# Designing a minibinder for a Methylobacterium acyl carrier protein

The target is an acyl carrier protein from Methylobacterium.

Target sequence: MTPPTSTSSRSDRGAVEAAARATFARLVETWGRPDLENPGPEDDVYERLDSFAVVELLLETESEIERTVGRYVPLANESILDSTKSPLRRFQGWIDYVAETVEHG

Starting binder: SSSMSREEREAEFRERLRELLKEAKEAMRSGASEEAKKEIREKAEELMRKYSDLDGPILILARMMLEFLR

Predicted structure:
Amino acid sequence: MTPPTSTSSRSDRGAVEAAARATFARLVETWGRPDLENPGPEDDVYERLDSFAVVELLLETESEIERTVGRYVPLANESILDSTKSPLRRFQGWIDYVAETVEHG
Amino acid sequence: SSSMSREEREAEFRERLRELLKEAKEAMRSGASEEAKKEIREKAEELMRKYSDLDGPILILARMMLEFLR
Repeated sequence: MTPPTSTSSRSDRGAVEAAARATFARLVETWGRPDLENPGPEDDVYERLDSFAVVELLLETESEIERTVGRYVPLANESILDSTKSPLRRFQGWIDYVAETVEHG
Repeated sequence: SSSMSREEREAEFRERLRELLKEAKEAMRSGASEEAKKEIREKAEELMRKYSDLDGPILILARMMLEFLR
């Protein structure tokens, strides 16, 4: 009996998602934006952050991910500022974007 | 002299950009003057020139700041 191709596809996805959520929560406090606390998965964050906040979110998330997974994974992508395609249009979309970028980066 | 590895240069760029972002946010909170915006723009442009050899995704962060300060 020959098993199928043995590949390891495990990632630190849970830890990465937790890091992204914790980073966002910390930044909300720093920004003084209680309106952004505990966003629901379908909440549109894109409309509520200015470009400086988006850059700060990217930098701080990259830093926390590097601490979590032990390597630098760039998160910047022009799509993030796209008004229709941005992963920030849904909070869960942002969390998924970070996790998927780490998995494939 | 540039004896640093690419990874070290990327980390250096991110640290300097983080510092510049803090400066920019503080200026905007205090009602940024045109002079303050110009100074921050010039620092961002200098940073991009100094690190122009890095990969495009990393430089996107600085470009995003420049678009906001236009």

Every structure and every gain or loss in binding described here is a computed prediction that no experiment has checked.

## The faces of binder helices 1 and 3

Problem: Binder R18 touches target L59, hydrogen-bonds to its backbone and forms a salt bridge with E60, while binder R63 pairs with target E78. What do R18I and R63Q do to the starting design, our first template?

Solution: Together they are expected to hurt, and no reliable complex emerges. Neither replacement is charged, so lost attraction to the target's glutamates is a plausible cause.

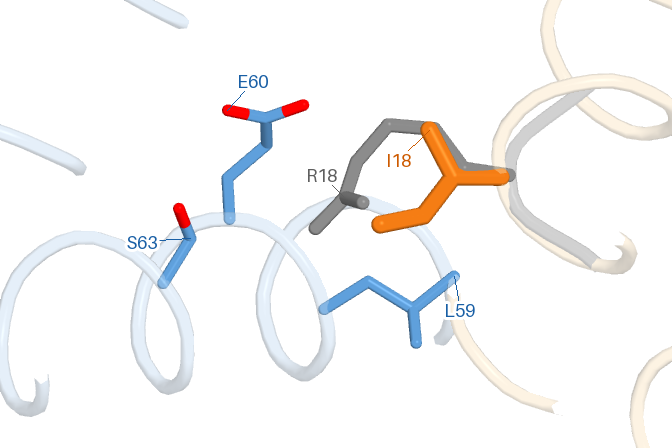
R18I near target L59, E60 and S63, with the old side chain gray, the new one orange and target residues blue. Each close-up shows one of several predicted models, with close polar atoms joined by dashes; the text goes by what most predictions agree on, which may be fewer bonds.

Problem: Binder R14 pairs with target E66 and rests on Y72, and binder M65 touches target F52. How does a candidate with R14Q and M65Y fare?

Solution: It is expected to hurt badly, with no dependable placement on the target. Either the missing charge or the rigid tyrosine could be responsible.

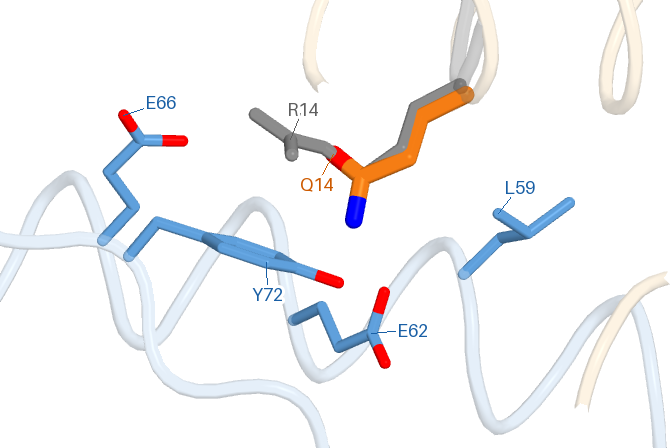
R14Q, overlaid on the template's pose, with target L59, E62, E66 and Y72.

Problem: Binder L21 touches target F52, V55 and E56; binder L61 touches target L58, L59 and A76; binder F68 touches target S51 and F52. What about L21I, L61F and F68D?

Solution: This combination is expected to help and becomes the template. I21 keeps to target V55, D68 hydrogen-bonds to target S51, and F61 spreads across target V54, L58, A76, N77, I80 and L81. The ring probably fills this largely hydrophobic patch better, though the edits share the credit.

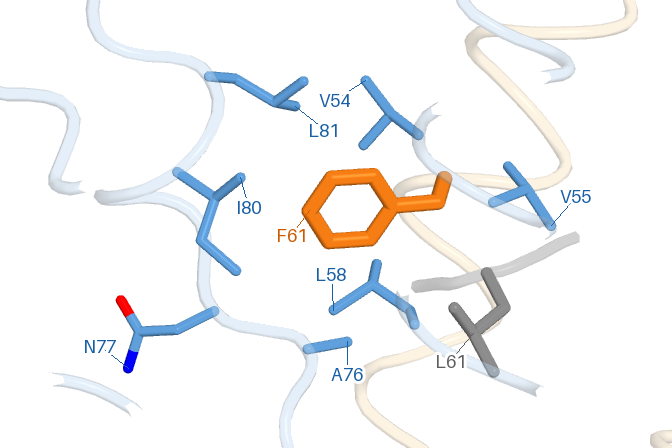
L61F among target V54, L58, A76, N77, I80 and L81.

Problem: Binder R18 still meets target L59 and E60, and I21 sits on target V55. What follows from R18W and I21M?

Solution: The pair is expected to hurt severely, leaving the binder without a trustworthy pose. As with R18I, position 18 loses its charge, which may matter beside an acidic surface.

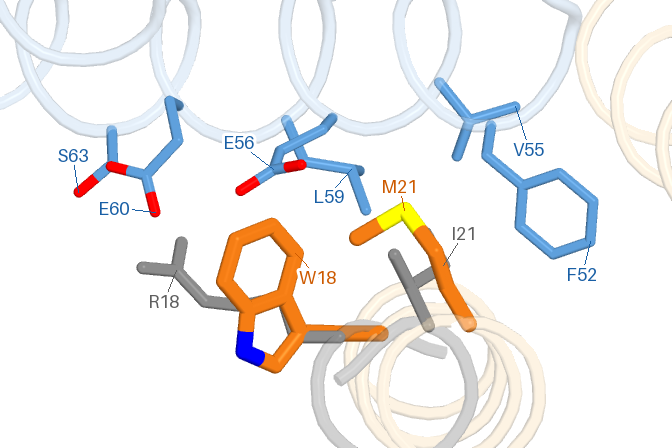
I21M and R18W near target V55, E56, L59 and E60.

## Around target A76, L81 and S51

Problem: Binder I58 lies against target A76. What does I58D do alone?

Solution: It is expected to hurt. The aspartate only grazes target Y72 and A76, suggesting that a short, charged side chain is a poor substitute for nonpolar contact here.

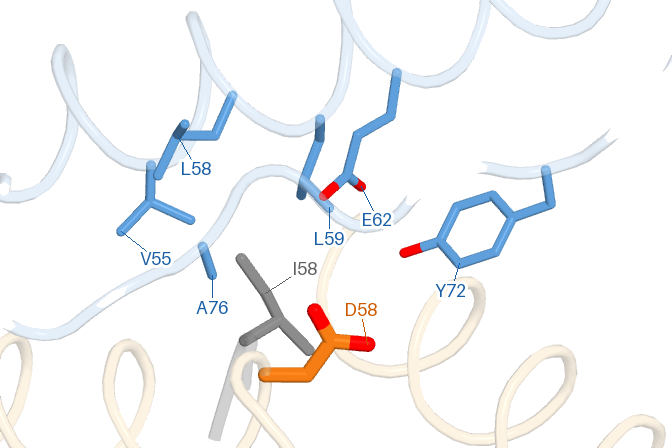
I58D near target E62, Y72 and A76.

Problem: Binder I21 touches target V55, binder K25 forms a salt bridge with target E56, and binder D68 bonds to target S51. How do I21Y, K25R and D68I fare?

Solution: They are expected to hurt greatly, and no convincing complex forms. Tyrosine may crowd position 21, and isoleucine cannot make the aspartate's hydrogen bond. K25R keeps its charge and is the least obvious suspect.

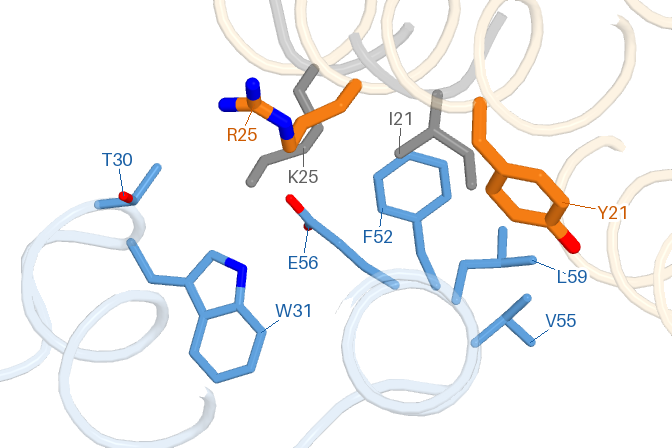
I21Y and K25R near target T30, F52, V55 and E56.

Problem: Binder R14 rests on target L59 and Y72, binder M64 on target S51 and L81, and binder M65 on target F52 and V55. What happens with R14E, M64F and M65I?

Solution: This candidate is expected to hurt. F64 adds target V54 and a backbone hydrogen bond with S51, but I65 loses target V55. Although E14 hydrogen-bonds to target Y72, it lies near target E62, and binder D68 approaches target D50. Repulsion may outweigh the gains.

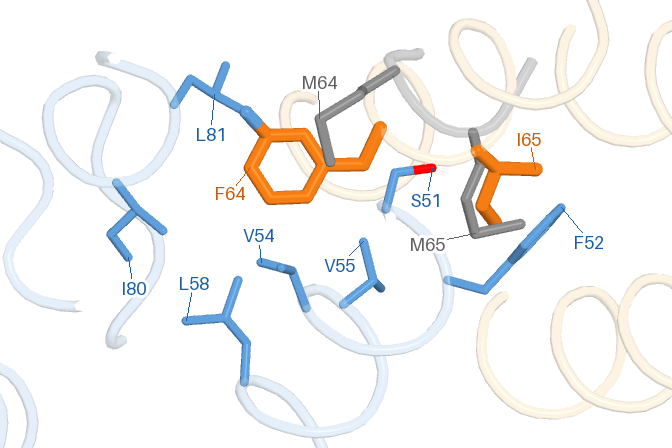
M64F and M65I near target S51, F52, V54, V55 and L81.

Problem: Binder F61 covers the patch around target L58 and I80, beside binder M64 on target S51 and L81. What do F61R and M64W bring?

Solution: The swap is expected to hurt. R61 leaves the patch for a salt bridge with target E62 and a hydrogen bond to Y72, while W64 takes over much of the vacated surface. Apparently these contacts do not make up for the original arrangement.

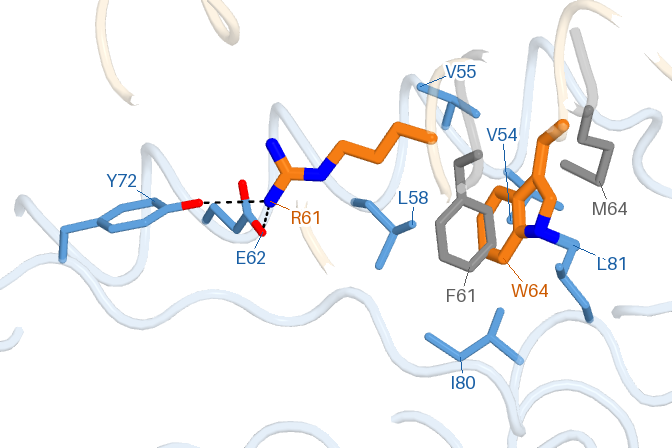
F61R and M64W near target L58, E62, Y72, I80 and L81.

## Binder helix 1 along target F52 to S63

Problem: Binder A24 touches target F52. What is the effect of A24H?

Solution: It is expected to help greatly, and the template takes it on. H24 touches the same residue, and binder R14 gains a salt bridge with target E62. Histidine's ring may cover the phenylalanine more fully than a methyl group, though the contacts alone do not explain so large a gain.

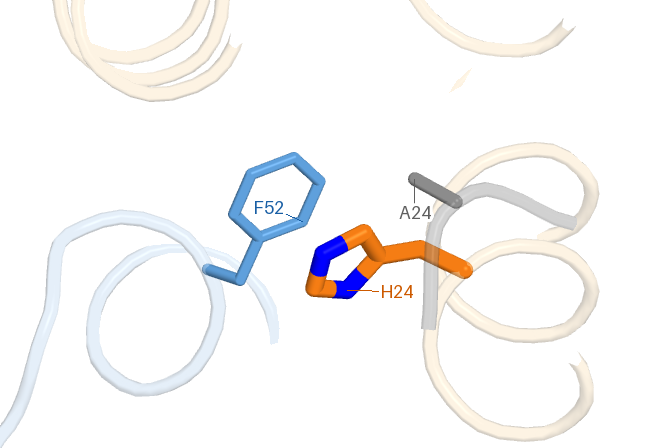
A24H beside target F52.

Problem: Binder R18 now bonds to the target's L59 backbone and pairs with E60, while binder K25 bonds to target T30 and pairs with E56. What if they trade types, as R18K and K25R?

Solution: The exchange is expected to help, so both edits join the template. K18 rests on target L59 and hydrogen-bonds to S63; R25 rests on target T30 and retains the E56 salt bridge. Both stay positive, so the gain probably reflects fit, and pairing with target E60 appears dispensable.

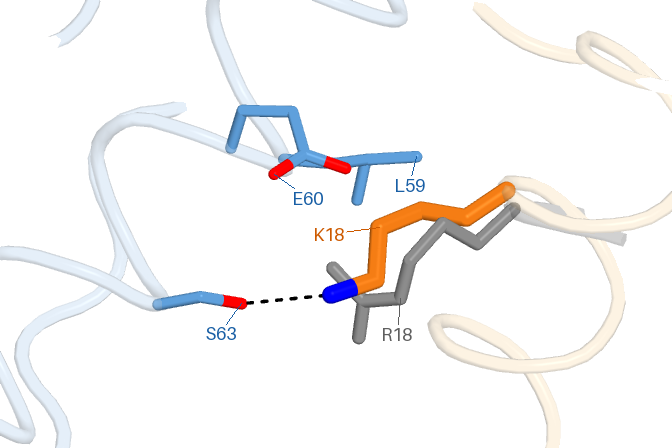
R18K near target L59, E60 and S63.

Problem: Binder K18 meets target L59 and S63, binder H24 meets target F52, and binder I60 touches target E78. Where do K18R, H24S and I60K lead?

Solution: They are expected to hurt substantially. R18 and K60 form salt bridges with target E60 and E78 respectively, and S24 still touches target F52, but binder R25 and R29 lose target T30. Losing the histidine ring may cost more than the charge pairs return.

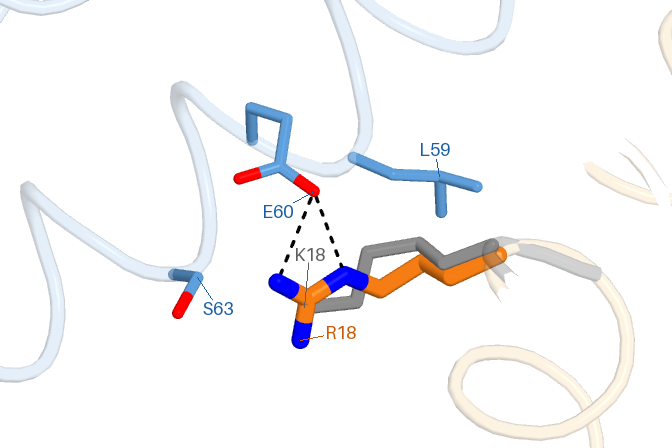
K18R near target L59, E60 and S63.

## The surface from target V55 to E78

Problem: Binder L17 touches target V55 and L59, binder I58 touches target A76, and F61 occupies its patch. What comes of L17D, I58V and F61L?

Solution: Expect them to hurt considerably. D17 loses target V55, V58 makes no lasting contact, and L61 reaches only target V55, L58 and A76. Each edit removes nonpolar bulk, which probably leaves the interface underfilled.

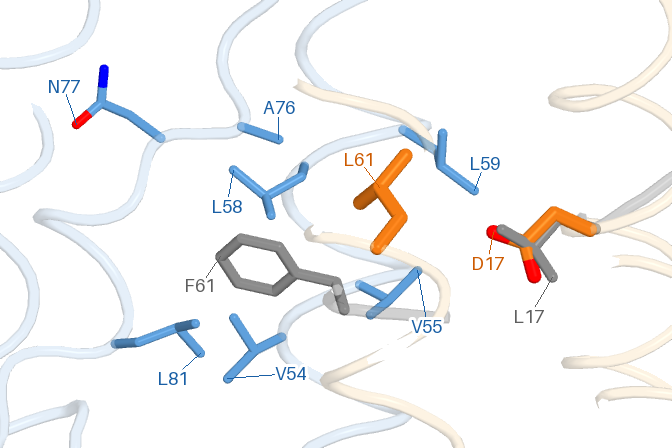
F61L and L17D near target V54, V55, L58, L59 and A76.

Problem: Binder H24, I58 and I60 touch target F52, A76 and E78 respectively. How do H24A, I58R and I60M compare?

Solution: This set is expected to hurt markedly. R58 trades target A76 for a hydrogen bond to Y72, which binder R14 loses, and M60 adds target L81. A24 still touches target F52, but reversing a strongly favorable edit likely explains part of the drop.

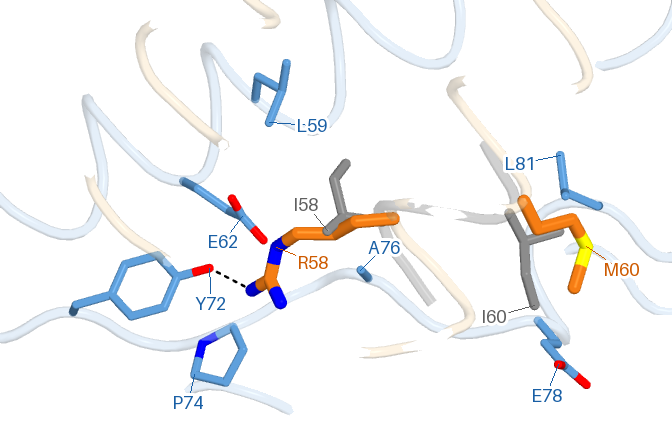
I58R and I60M near target Y72, A76, E78 and L81.

## The interface and its margins

Problem: Binder F13 and R16 have no lasting target contact. What about F13L and R16D?

Solution: Binding is expected to stay much the same, and the template stands. Binder L17 loses target V55, but the new residues stay clear of the target, probably why even a charge reversal is tolerated.

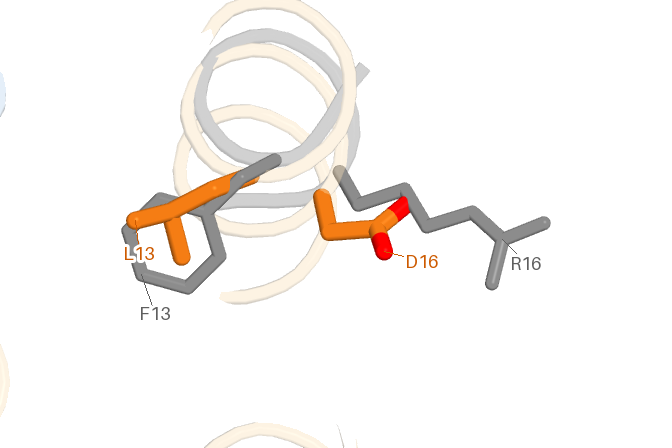
F13L and R16D, with no target residue close enough to draw.

Problem: Binder E15 is away from the target, binder I21 touches target V55 and E56, and binder R25 meets target T30 and E56. What do E15Q, I21E and R25K change?

Solution: They are expected to hurt sharply. Q15 remains out of contact, and K25 keeps the salt bridge but loses target T30. E21 gives up target V55 and puts a negative charge beside target E56, the likeliest problem.

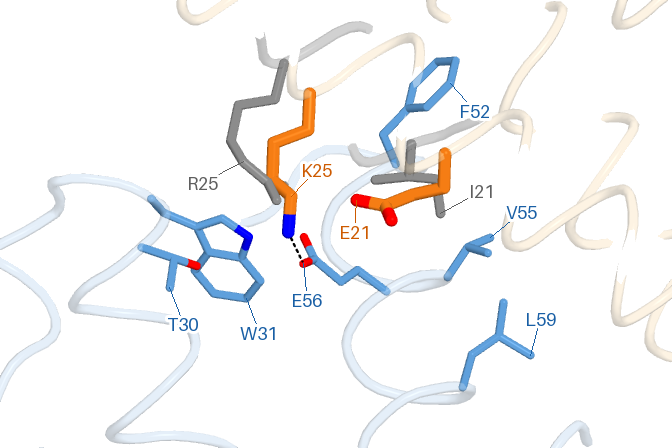
I21E and R25K near target T30, V55 and E56.

Problem: Binder R14 touches target L59 and bonds to Y72, binder M65 covers target F52 and V55, and binder D68 bonds to target S51. What of R14W, M65R and D68E?

Solution: These edits are expected to hurt heavily, and no credible pose results. Losing the charge at 14, placing one against hydrophobic residues at 65, or lengthening 68 could each contribute.

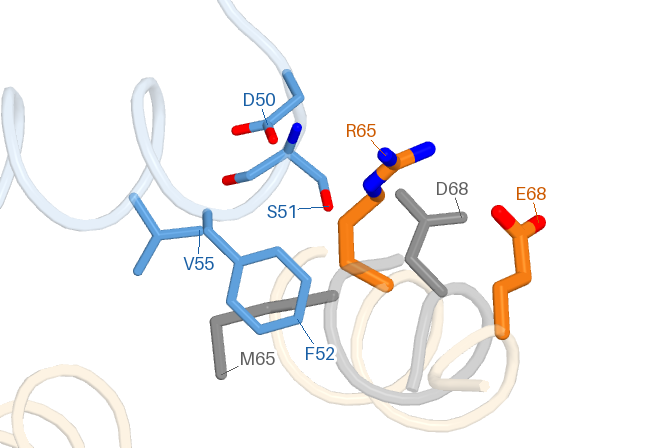
M65R and D68E, overlaid on the template's pose, with target D50, S51, F52 and V55.

Problem: Binder L20 makes no persistent target contact. Does L20I matter?

Solution: It is expected to make little difference and is not kept. Isoleucine is similarly hydrophobic and also stays off the target.

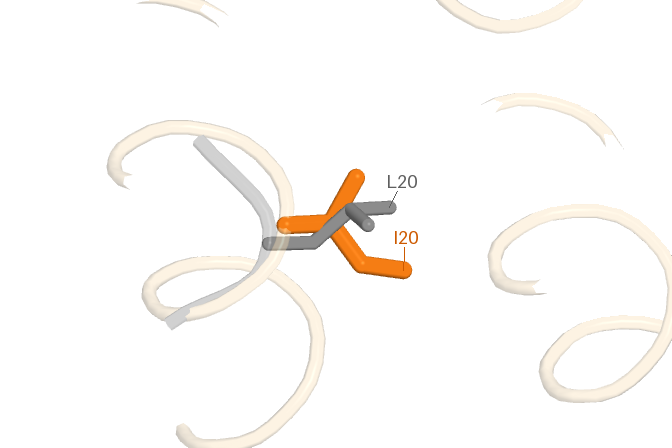
L20I, with no target residue near enough to show.

Problem: Binder D55, in a loop, is likewise out of contact. What happens when D55Q accompanies L20I?

Solution: Again no real change is expected, and the template remains. Binder D68 gains a contact with target F52, but neither edited residue engages the target.

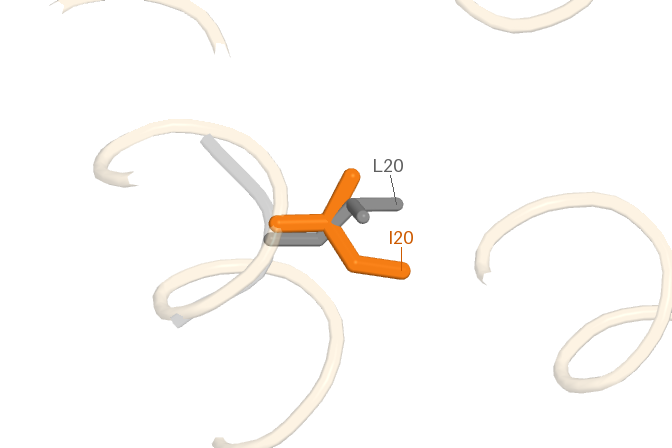
L20I in this candidate, with no target residue within drawing range.

## What the target favors

The best design carries R18K, L21I, A24H, K25R, L61F and F68D. It is predicted to bind far better than the start, with a confidently modelled interface.

Final binder: SSSMSREEREAEFRERLKELIKEHREAMRSGASEEAKKEIREKAEELMRKYSDLDGPILIFARMMLEDLR

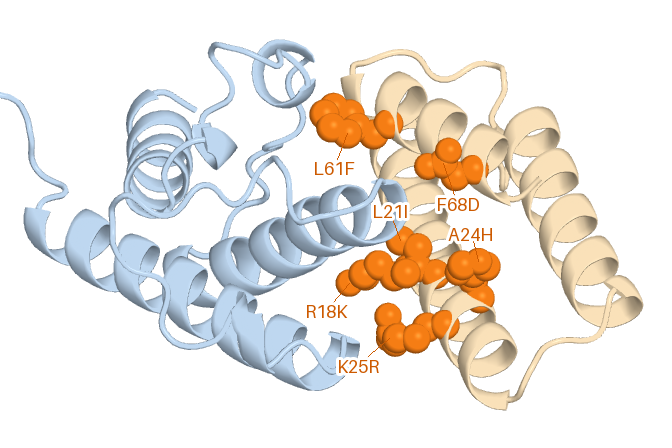
The final complex, target pale blue and binder pale orange, with side chains changed from the start as orange spheres.

The predictions favor a nonpolar center. Binder F61 covers the patch around target L58, I80 and L81, flanked by I58 on target A76 and the methionines at 64 and 65. Binder L17 and I21 cover target V55, while H24 meets target F52. Histidine at 24 and isoleucine at 58 have the clearest support, since those positions were tested alone.

Around this center, the predictions favor positive binder residues along the acidic target surface: R14 by target Y72, K18 by target S63 and R25 at target E56. Binder D68 supplies a short polar partner for target S51. Positions 13, 16, 20 and 55 appear tolerant.

The predictions argue against acidic residues at binder positions 14, 17, 21 and 58, shrinking 24 or 61, and removing the positive charge at 14 or 18, although most of this evidence comes from combined edits. Extra salt bridges do not appear to compensate for disturbed packing.